# Shaping a nanobody's interface with PqqD

The starting design is a nanobody that sits against coenzyme PQQ synthesis protein D (PqqD) using its CDR2 and CDR3 loops.

Target sequence: MENMSKSSRVVVAEDVVSCDLAGEAAILDLKEGIYYGLNPVGARIWNLLQEPTTVDEILKVLLEEYDVELEECRRDVCDLIKELSDNGLILVS

Starting nanobody: QVQLVESGGGLVQAGGSLRLSCAASGFTSSNYKIGWYRQAPGKQRELVAAITSAGITRYADFVKGRFTISRGNAKNTVYLQMNSLSVEDTAVYYCATDESSRYRDLEFDYWGQGTQVTVSS

Computed backbone of the complex, before any changes:
């Protein structure tokens, strides 16, 4: 269930490192030893998560940088945030 | 009920490329993962690559950038583009899926029948 509020704070988890690979992100969970990948849009979102932020702040940046519709972008961002959280890659408060 | 149909296997020379396809249907959840496993004769089945419904990918170390997993325009079709193939890549490749996007629980509930990939030297 996508219950992320607009004011929820999200940020990358402490035991996670990442690097840029040709505009994509490679993410290593140091605690579990698991590698993950994100496509270029996902990588941009991941970079915004390096500092505590909200879904609305992420949306503001993406709407300026991409030609996308607000509600579709919101759904995609929330879906990714949920999956990142489910995999222990971010903290939600 | 979830159903999986693989295609794209075959014979290819070392250094060549193949593209595997998996058409999945029947999901009841918006959260899922679809992956590719392979099994060579006498070896254990091993993960090659996987992708979640939101697009988070995972690759086995032996892939080393040679393979790319992606979703087609229809979200229920997943592709594995395999480049720079070597004889060590010879195996039966299986599509597998699970109605969870959590990679930490690498359990896959549904499996395809497999497609043979043979790399000749």
């Amino acid at each position: 269930m996508e219950n992320m509020s607009k004011s929820s704070r999200v940020v990358v988890a402490e035991d996670v490192v990442s690097c840029d690979l040709a505009g994509e992100a490679a993410i290593l969970d140091l605690k579990e030893g698991i590698y993950y990948g994100l496509n270029p849009v996902g990588a941009r979102i991941w970079n915004l998560l390096q500092e505590p932020t909200t879904v609305d702040e992420i949306l503001k940046v993406l709407l300026e940088e991409y030609d996308v519709e607000l509600e579709e972008c919101r759904r995609d961002v929330c879906d990714l945030i949920k999956e990142l959280s489910d995999n222990g890659l971010i903290l939600v408060s | 009920q979830v159903q999986l149909v693989e295609s794209g296997g075959g014979l290819v020379q070392a250094g060549g490329s193949l593209r595997l396809s998996c058409a999945a249907s029947g999901f009841t959840s918006s959260n899922y993962k679809i992956g590719w496993y392979r099994q060579a004769p006498g070896k254990q089945r091993e993960l090659v690559a996987a992708i979640t419904s939101a697009g988070i990918t995972r690759y086995a170390d032996f892939v080393k950038g040679r393979f790319t997993i992606s979703r087609g325009n229809a979200k229920n079709t997943v592709y594995l583009q395999m480049n720079s193939l070597s004889v060590e890549d010879t195996a039966v490749y299986y599509c597998a899926t699970d109605e969870s996007s959590r990679y930490r629980d690498l359990e896959f509930d549904y499996w395809g029948q497999g497609t043979q990939v043979t790399v000749s030297s």

Numbering runs sequentially along each chain, not by an antibody scheme. In CDR2, Thr52, Ser53 and the Ala54 backbone hydrogen-bond to Glu83 on a target helix. The binder's Ile56 lies between that helix and a strand, where its neighbour Thr57 pairs backbones with target Gly37. CDR3 reaches the target's Glu32, Tyr36, Asp86 and Asn87.

All structures and outcomes here come from computation, not from experiment. Each step alters the best design so far, called the template, and is compared with it.

## 1. Ser30Arg

What does arginine do at this CDR1 position? It makes binding more likely, by the model. Ser30 had no lasting contact, whereas Arg30 forms a salt bridge with target Asp79 and rests against target Arg75. The bridge probably outweighs the repulsion between the arginines. Arg30 joins the template.

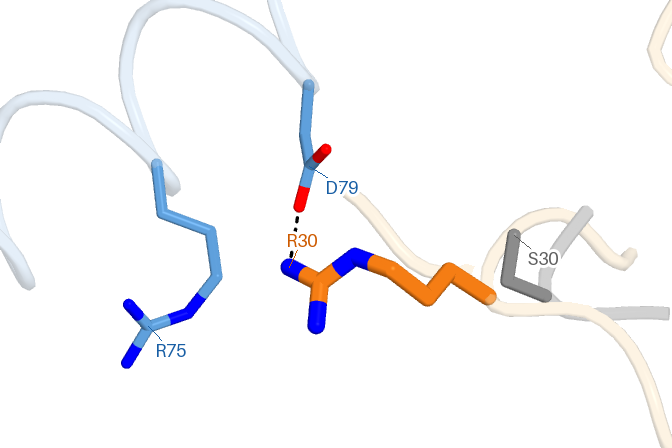
Ser30Arg, with the old side chain gray, the new one orange, and target Arg75 and Asp79 blue. Here and below, any dashes link polar atoms that lie close in one sampled model; the discussion ignores those that don't recur across predictions.

## 2. Ile56Asn

Can a polar residue of similar size replace isoleucine? The model finds this variant far less likely to bind. Ile56 nestles among target Tyr36, Leu38, Leu80, Glu83 and Leu84, while the variant has no reliable placement. An amide probably suits this largely hydrophobic pocket poorly, and Ile56 stays.

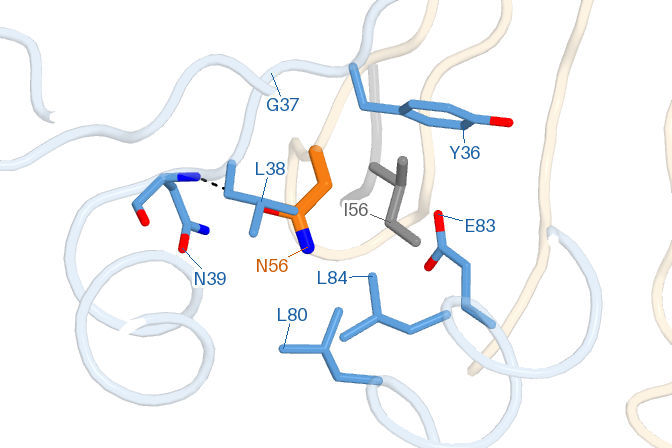
Ile56Asn beside target Tyr36, Leu38, Leu80 and Leu84.

## 3. Ala54Val/Gly55Asn

What happens when two small CDR2 residues grow? Predicted binding becomes far less likely, so neither change is kept. Ala54 fits against target Asp79, Leu80 and Glu83, and Gly55 grazes target Gly37 and Glu83. The variant's position is uncertain. Crowding or lost backbone flexibility could be responsible.

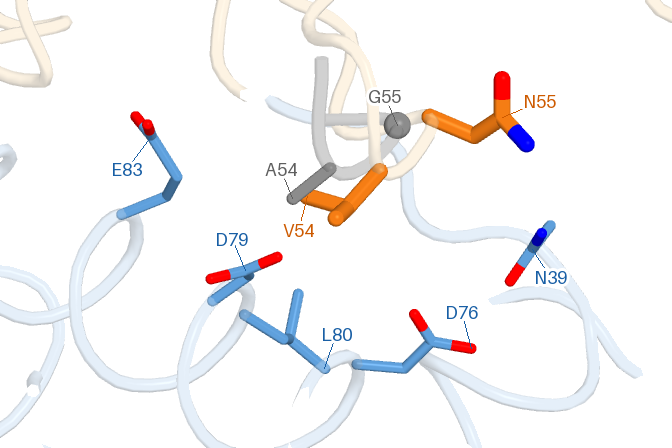
Ala54Val/Gly55Asn near target Asn39, Asp79, Leu80 and Glu83.

## 4. Ile56Arg/Arg58Trp

How do arginine and tryptophan fare along the target strand? By the model, the pair is much less likely to bind and finds no convincing position. The template, which stands, has Ile56 in the pocket and Arg58 against target Ile34. Burying a charge among leucines is plausibly costly, though tryptophan may contribute.

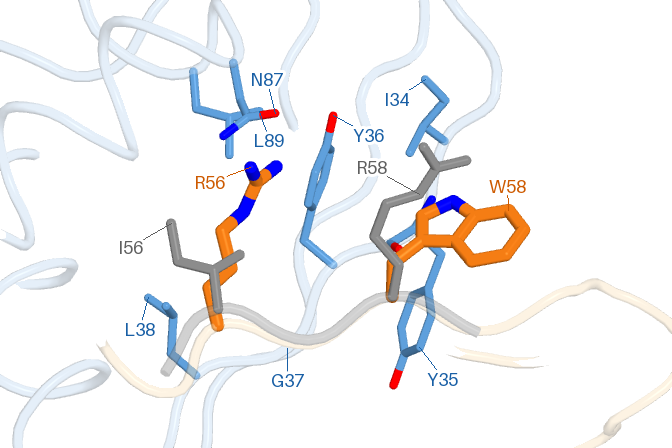
Ile56Arg/Arg58Trp overlaid on the template's pose, with target Ile34, Tyr36 and Leu38.

## 5. Ile56Pro/Ser101Tyr

What follows from proline in CDR2 and tyrosine in CDR3? Binding is far less likely in the model, and both are dropped. Ile56 fills the pocket, while Ser101 only brushes target Asp86 in this template. No dependable complex emerges. Proline may distort the backbone beside binder Thr57, but its effect is not separated from tyrosine's.

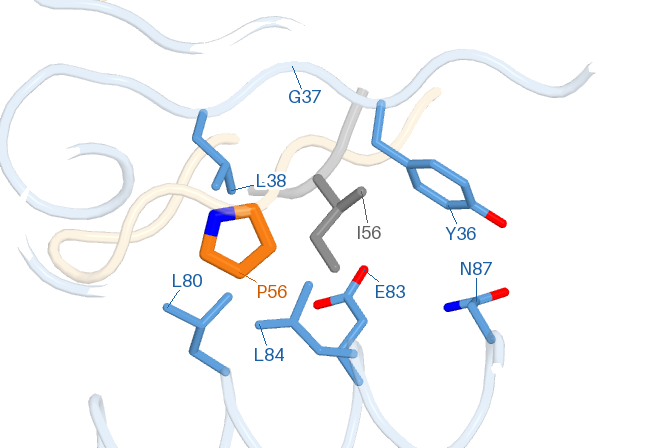
Ile56Pro among target Tyr36, Gly37, Leu38 and Leu84.

## 6. Ile56Ser

How does a small polar side chain suit the pocket? It leaves the nanobody far less likely to bind, by the model, with no trustworthy placement. Serine probably cannot replace isoleucine's packing against the target's leucines and Tyr36. Like step 2, this suggests a need for nonpolar bulk. The template is unchanged.

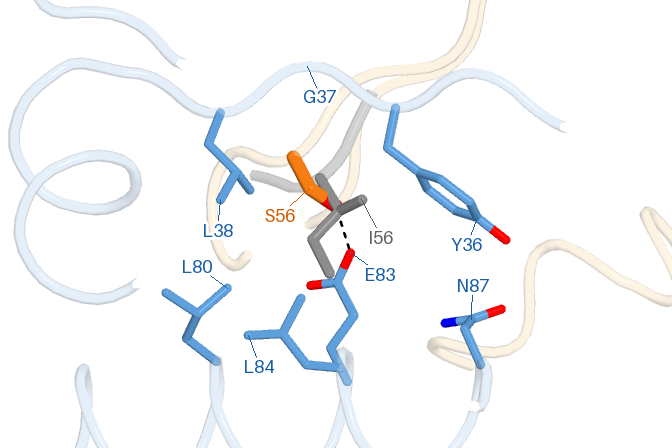
Ile56Ser facing target Tyr36, Leu38, Leu80 and Leu84.

## 7. Arg58Asn/Tyr103Leu/Glu107Val

What about changes outside the pocket? The model rates this trio far less likely to bind, and it is set aside. Arg58 lay on target Ile34, Tyr103 skimmed target Asn87, and Glu107 had no consistent partner. With no reliable structure for the variant, the contacts cannot assign blame.

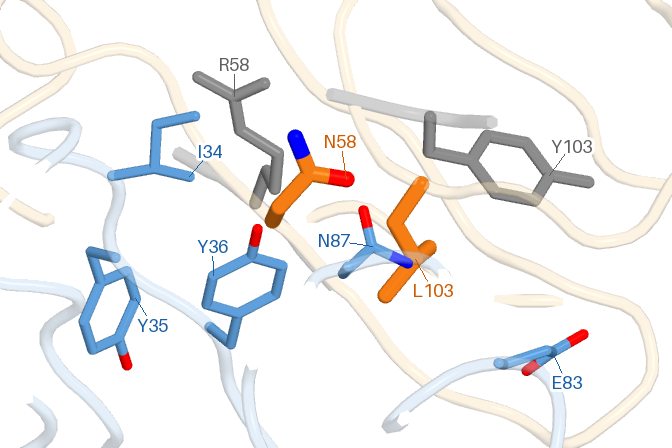
Tyr103Leu and Arg58Asn with target Ile34, Tyr36 and Asn87.

## 8. Ser53Asp/Thr57Gly/Tyr103Arg

What do two new charges and a glycine bring? They make modelled binding much less likely, so the template stands. Ser53 hydrogen-bonded to target Glu83, Thr57 paired with target Gly37, and Tyr103 made only light contact. The new arrangement is unresolved, but aspartate may repel Glu83 and glycine may loosen the strand pairing.

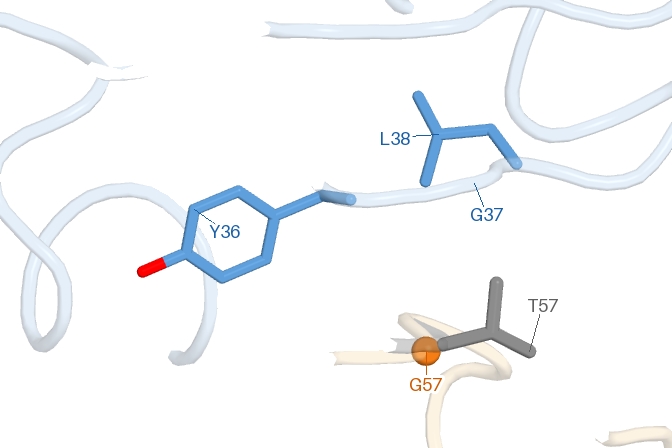
Thr57Gly alongside target Tyr36, Gly37 and Leu38.

## 9. Ile56Glu/Tyr59His

Does the interface accept glutamate and histidine here? This variant is far less likely to bind, according to the model, and is not kept. It cannot be placed with confidence. Tyr59 only grazed target Tyr35, so the likelier cause is replacing the well-packed Ile56 with an acid beside target Glu83.

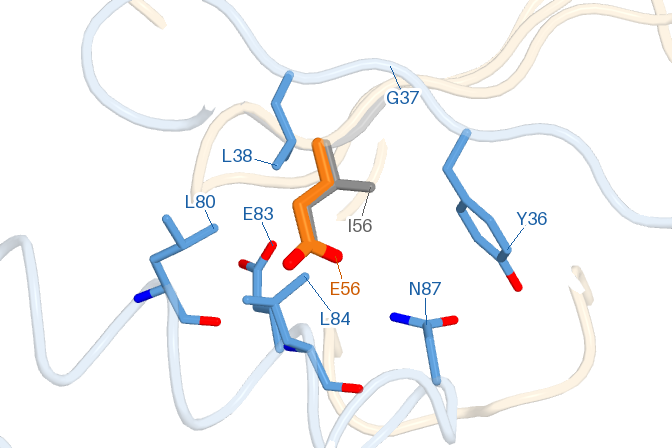
Ile56Glu overlaid on the template's pose, with target Tyr36, Leu80 and Glu83.

## 10. Gly55Ser/Arg104Leu

What results from serine in CDR2 and leucine in CDR3? The predicted chance of binding falls sharply, and the template stays. Gly55 lay lightly against the target, and Arg104 formed a salt bridge with target Glu32. Leucine cannot make that bridge and serine may strain the loop, but no credible complex distinguishes these explanations.

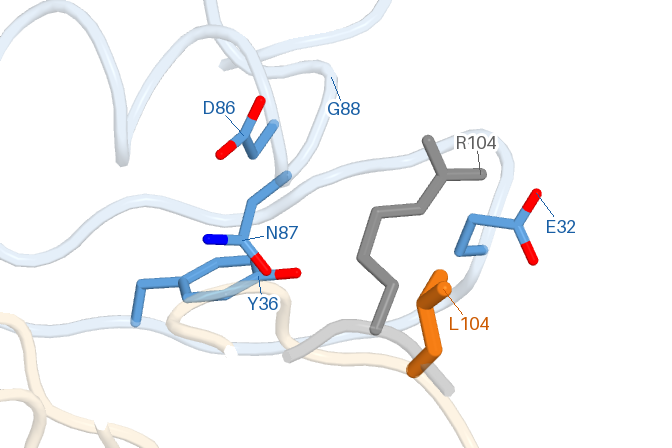
Arg104Leu overlaid on the template's pose, near target Glu32 and Asn87.

## 11. Ser53Glu/Ile56Val

How does an acid combine with a shorter pocket residue? By the model, binding is far less likely, and neither change carries forward. The variant has no clear placement. Glu53 could repel target Glu83, the former partner of Ser53, while valine could underfill the space Ile56 occupied.

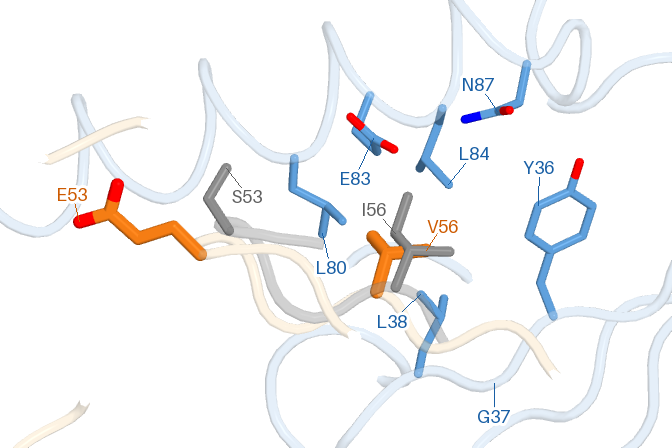
Ser53Glu/Ile56Val with target Tyr36, Leu38, Glu83 and Leu84.

## 12. Arg30Ser/Arg58Asn

What if two arginines become small and neutral? The model makes binding far less likely, so both arginines remain. Arg30 bridged to target Asp79 and Arg58 covered target Ile34, whereas the variant settles nowhere reliably. Since the starting design docks with Ser30, suspicion falls on Asn58, also present in step 7 and perhaps too short to cover Ile34.

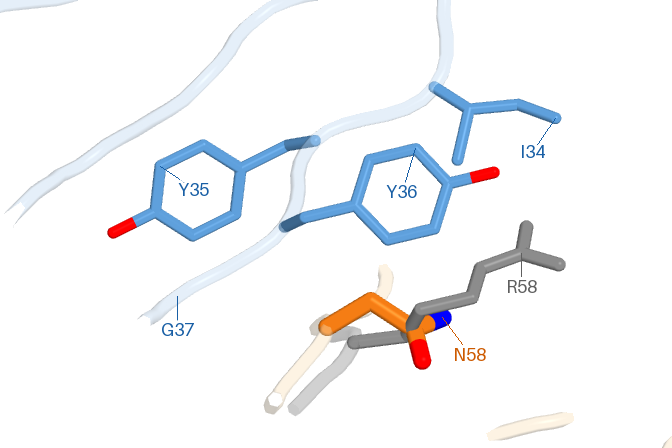
Arg58Asn overlaid on the template's pose, beside target Ile34 and Tyr36.

## 13. Ala54Lys/Arg58Ile/Arg104Tyr

What happens when positive charge moves toward the target helix? The variant is less likely to bind, by the model, and is not adopted. Lys54 forms salt bridges with target Asp76 and Asp79 but gives up alanine's contacts with target Leu80 and Glu83. Ile58 touches target Ile34 and Tyr36, and Tyr104 meets target Glu32 without the former salt bridge.

Elsewhere, binder Arg30 gains a bridge to target Glu2, and backbone bonds form to target Tyr35 and Gly33. However, binder Ser53 loses target Glu83 and binder Ile56 loses target Leu84. The close fit at the helix seems to matter more than the added bonds.

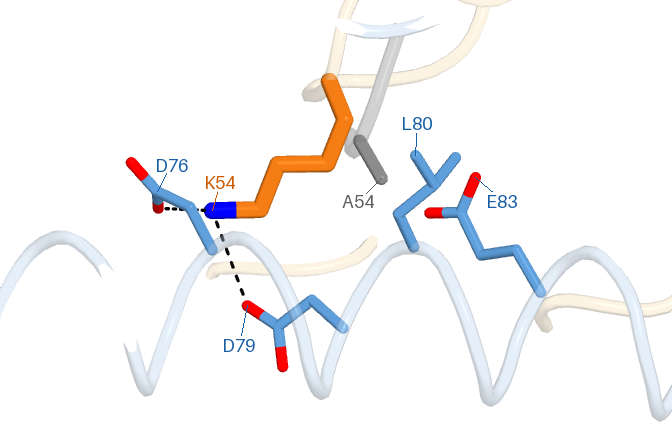
Ala54Lys with target Asp76, Asp79, Leu80 and Glu83.

## 14. Ala54Gly/Ile56Leu/Tyr103Leu

How do a glycine and two leucines fare? The model finds this design far more likely to bind, and it becomes the template. Gly54 sheds alanine's packing but keeps the backbone bond to target Glu83. Leu56 holds target Tyr36 and Leu38 while trading Leu80, Glu83 and Leu84 for Asn87 and Leu89.

Where Tyr103 hardly made contact, Leu103 lies against target Tyr36 and bonds through its backbone to target Asn87. Better packing around Tyr36 may explain the gain, though no single change can be credited.

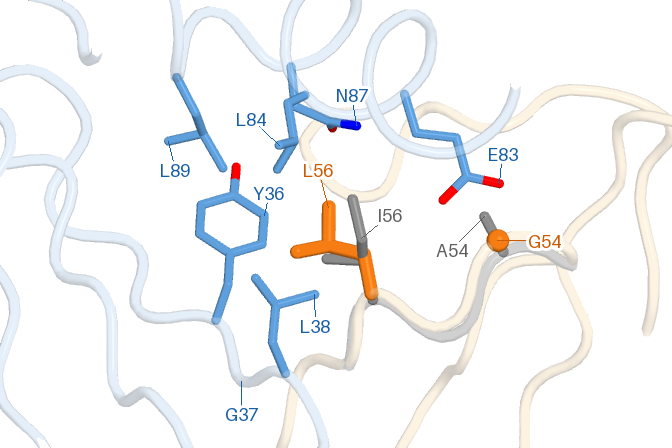
Ile56Leu and Ala54Gly with target Tyr36, Leu38, Glu83, Asn87 and Leu89.

## 15. Asn31Asp

What does an acid add to CDR1? Predicted binding is about as likely as before. Asn31 brushed target Met1, Asp79 and Lys82, and Asp31 forms a salt bridge with that lysine. Competition from water or nearby target acids may cancel the benefit. The template keeps Asn31.

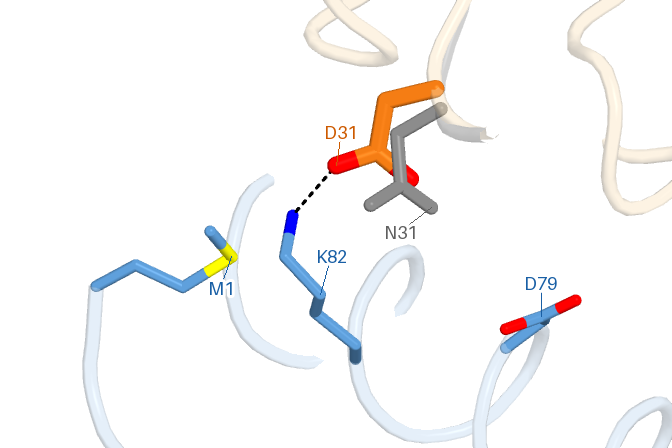
Asn31Asp near target Met1, Asp79 and Lys82.

## 16. Leu56Ile/Arg104Glu

What comes of restoring isoleucine while reversing a charge? The model sees little change in the likelihood of binding, and the template stays. Ile56 resumes its earlier pocket contacts. Glu104 loses arginine's salt bridge to target Glu32 and backbone bond to target Asn87, lying instead against target Ile34 and the like-charged Glu32. Binder Arg102 gains packing on target Asp86.

Neither Leu56 nor the Glu32 bridge appears essential here, although opposing effects could cancel.

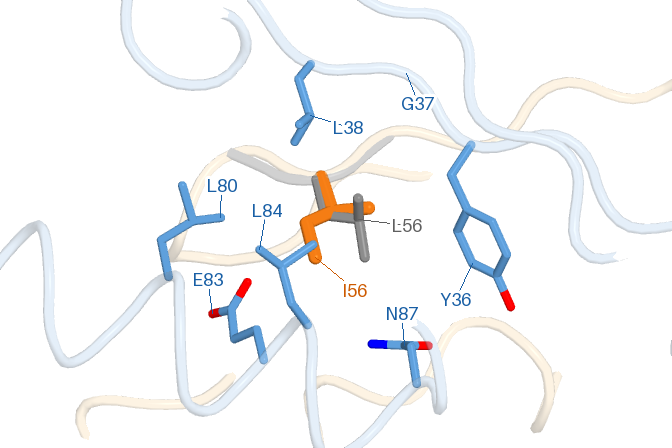
Leu56Ile among target Tyr36, Leu38, Leu80 and Leu84.

## 17. Gly54Ala/Tyr59Met

What do alanine and methionine do in CDR2? Together they make binding more likely, by the model, and both are kept. Ala54 regains packing on target Asp79, Leu80 and Glu83 while retaining its backbone bond. Met59 pairs backbones with target Tyr35, which Tyr59 only grazed. Either the snugger helix contact or the longer strand pairing could account for the gain.

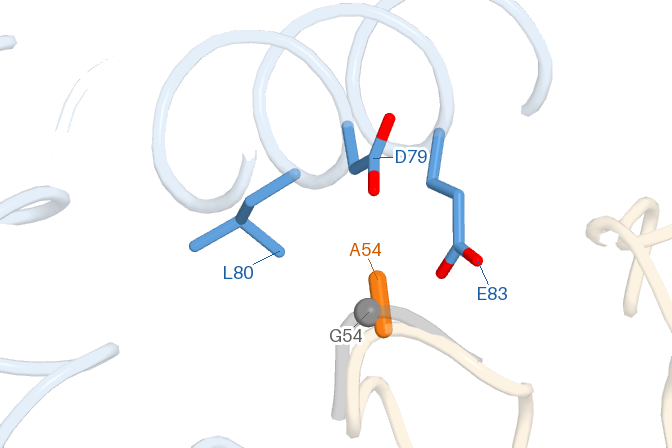
Gly54Ala against target Asp79, Leu80 and Glu83.

## The best design and what PqqD wants

Step 17 gives the best design, carrying Ser30Arg/Ile56Leu/Tyr59Met/Tyr103Leu. By the model, it is far more likely to bind than the start.

Final nanobody: QVQLVESGGGLVQAGGSLRLSCAASGFTSRNYKIGWYRQAPGKQRELVAAITSAGLTRMADFVKGRFTISRGNAKNTVYLQMNSLSVEDTAVYYCATDESSRLRDLEFDYWGQGTQVTVSS

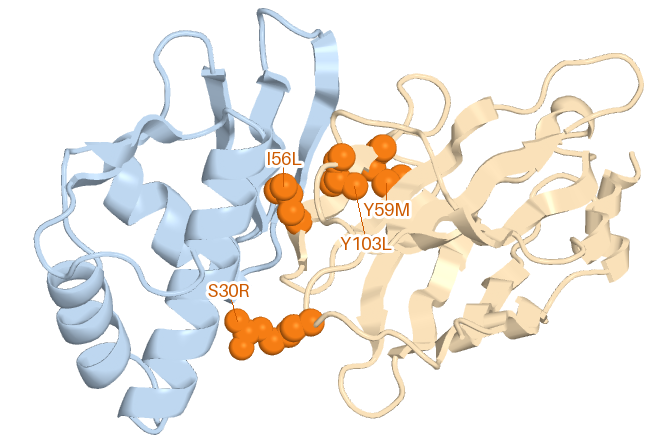
The final complex, with PqqD pale blue, the nanobody pale orange, and side chains that differ from the start as orange spheres.

The predictions favor an interface built on CDR2. Binder position 56 wants leucine or isoleucine in the pocket by target Tyr36 and Leu38. The binder's Thr52, Ser53 and a small residue at 54 hold target Glu83, while the backbones of binder residues 57 and 59 pair with the target strand and Arg58 covers target Ile34.

Around this core, the predictions favor binder Arg30 near target Asp79. Leu103 against target Tyr36 features in the best designs, though it is never tested alone.

They disfavor polar residues at binder position 56. Combined changes also argue against charge or proline there, acids at 53, bulk at 54 and 55, and asparagine at 58. Extra salt bridges do not reliably improve predicted binding, especially when they come at the expense of the fit around target Glu83.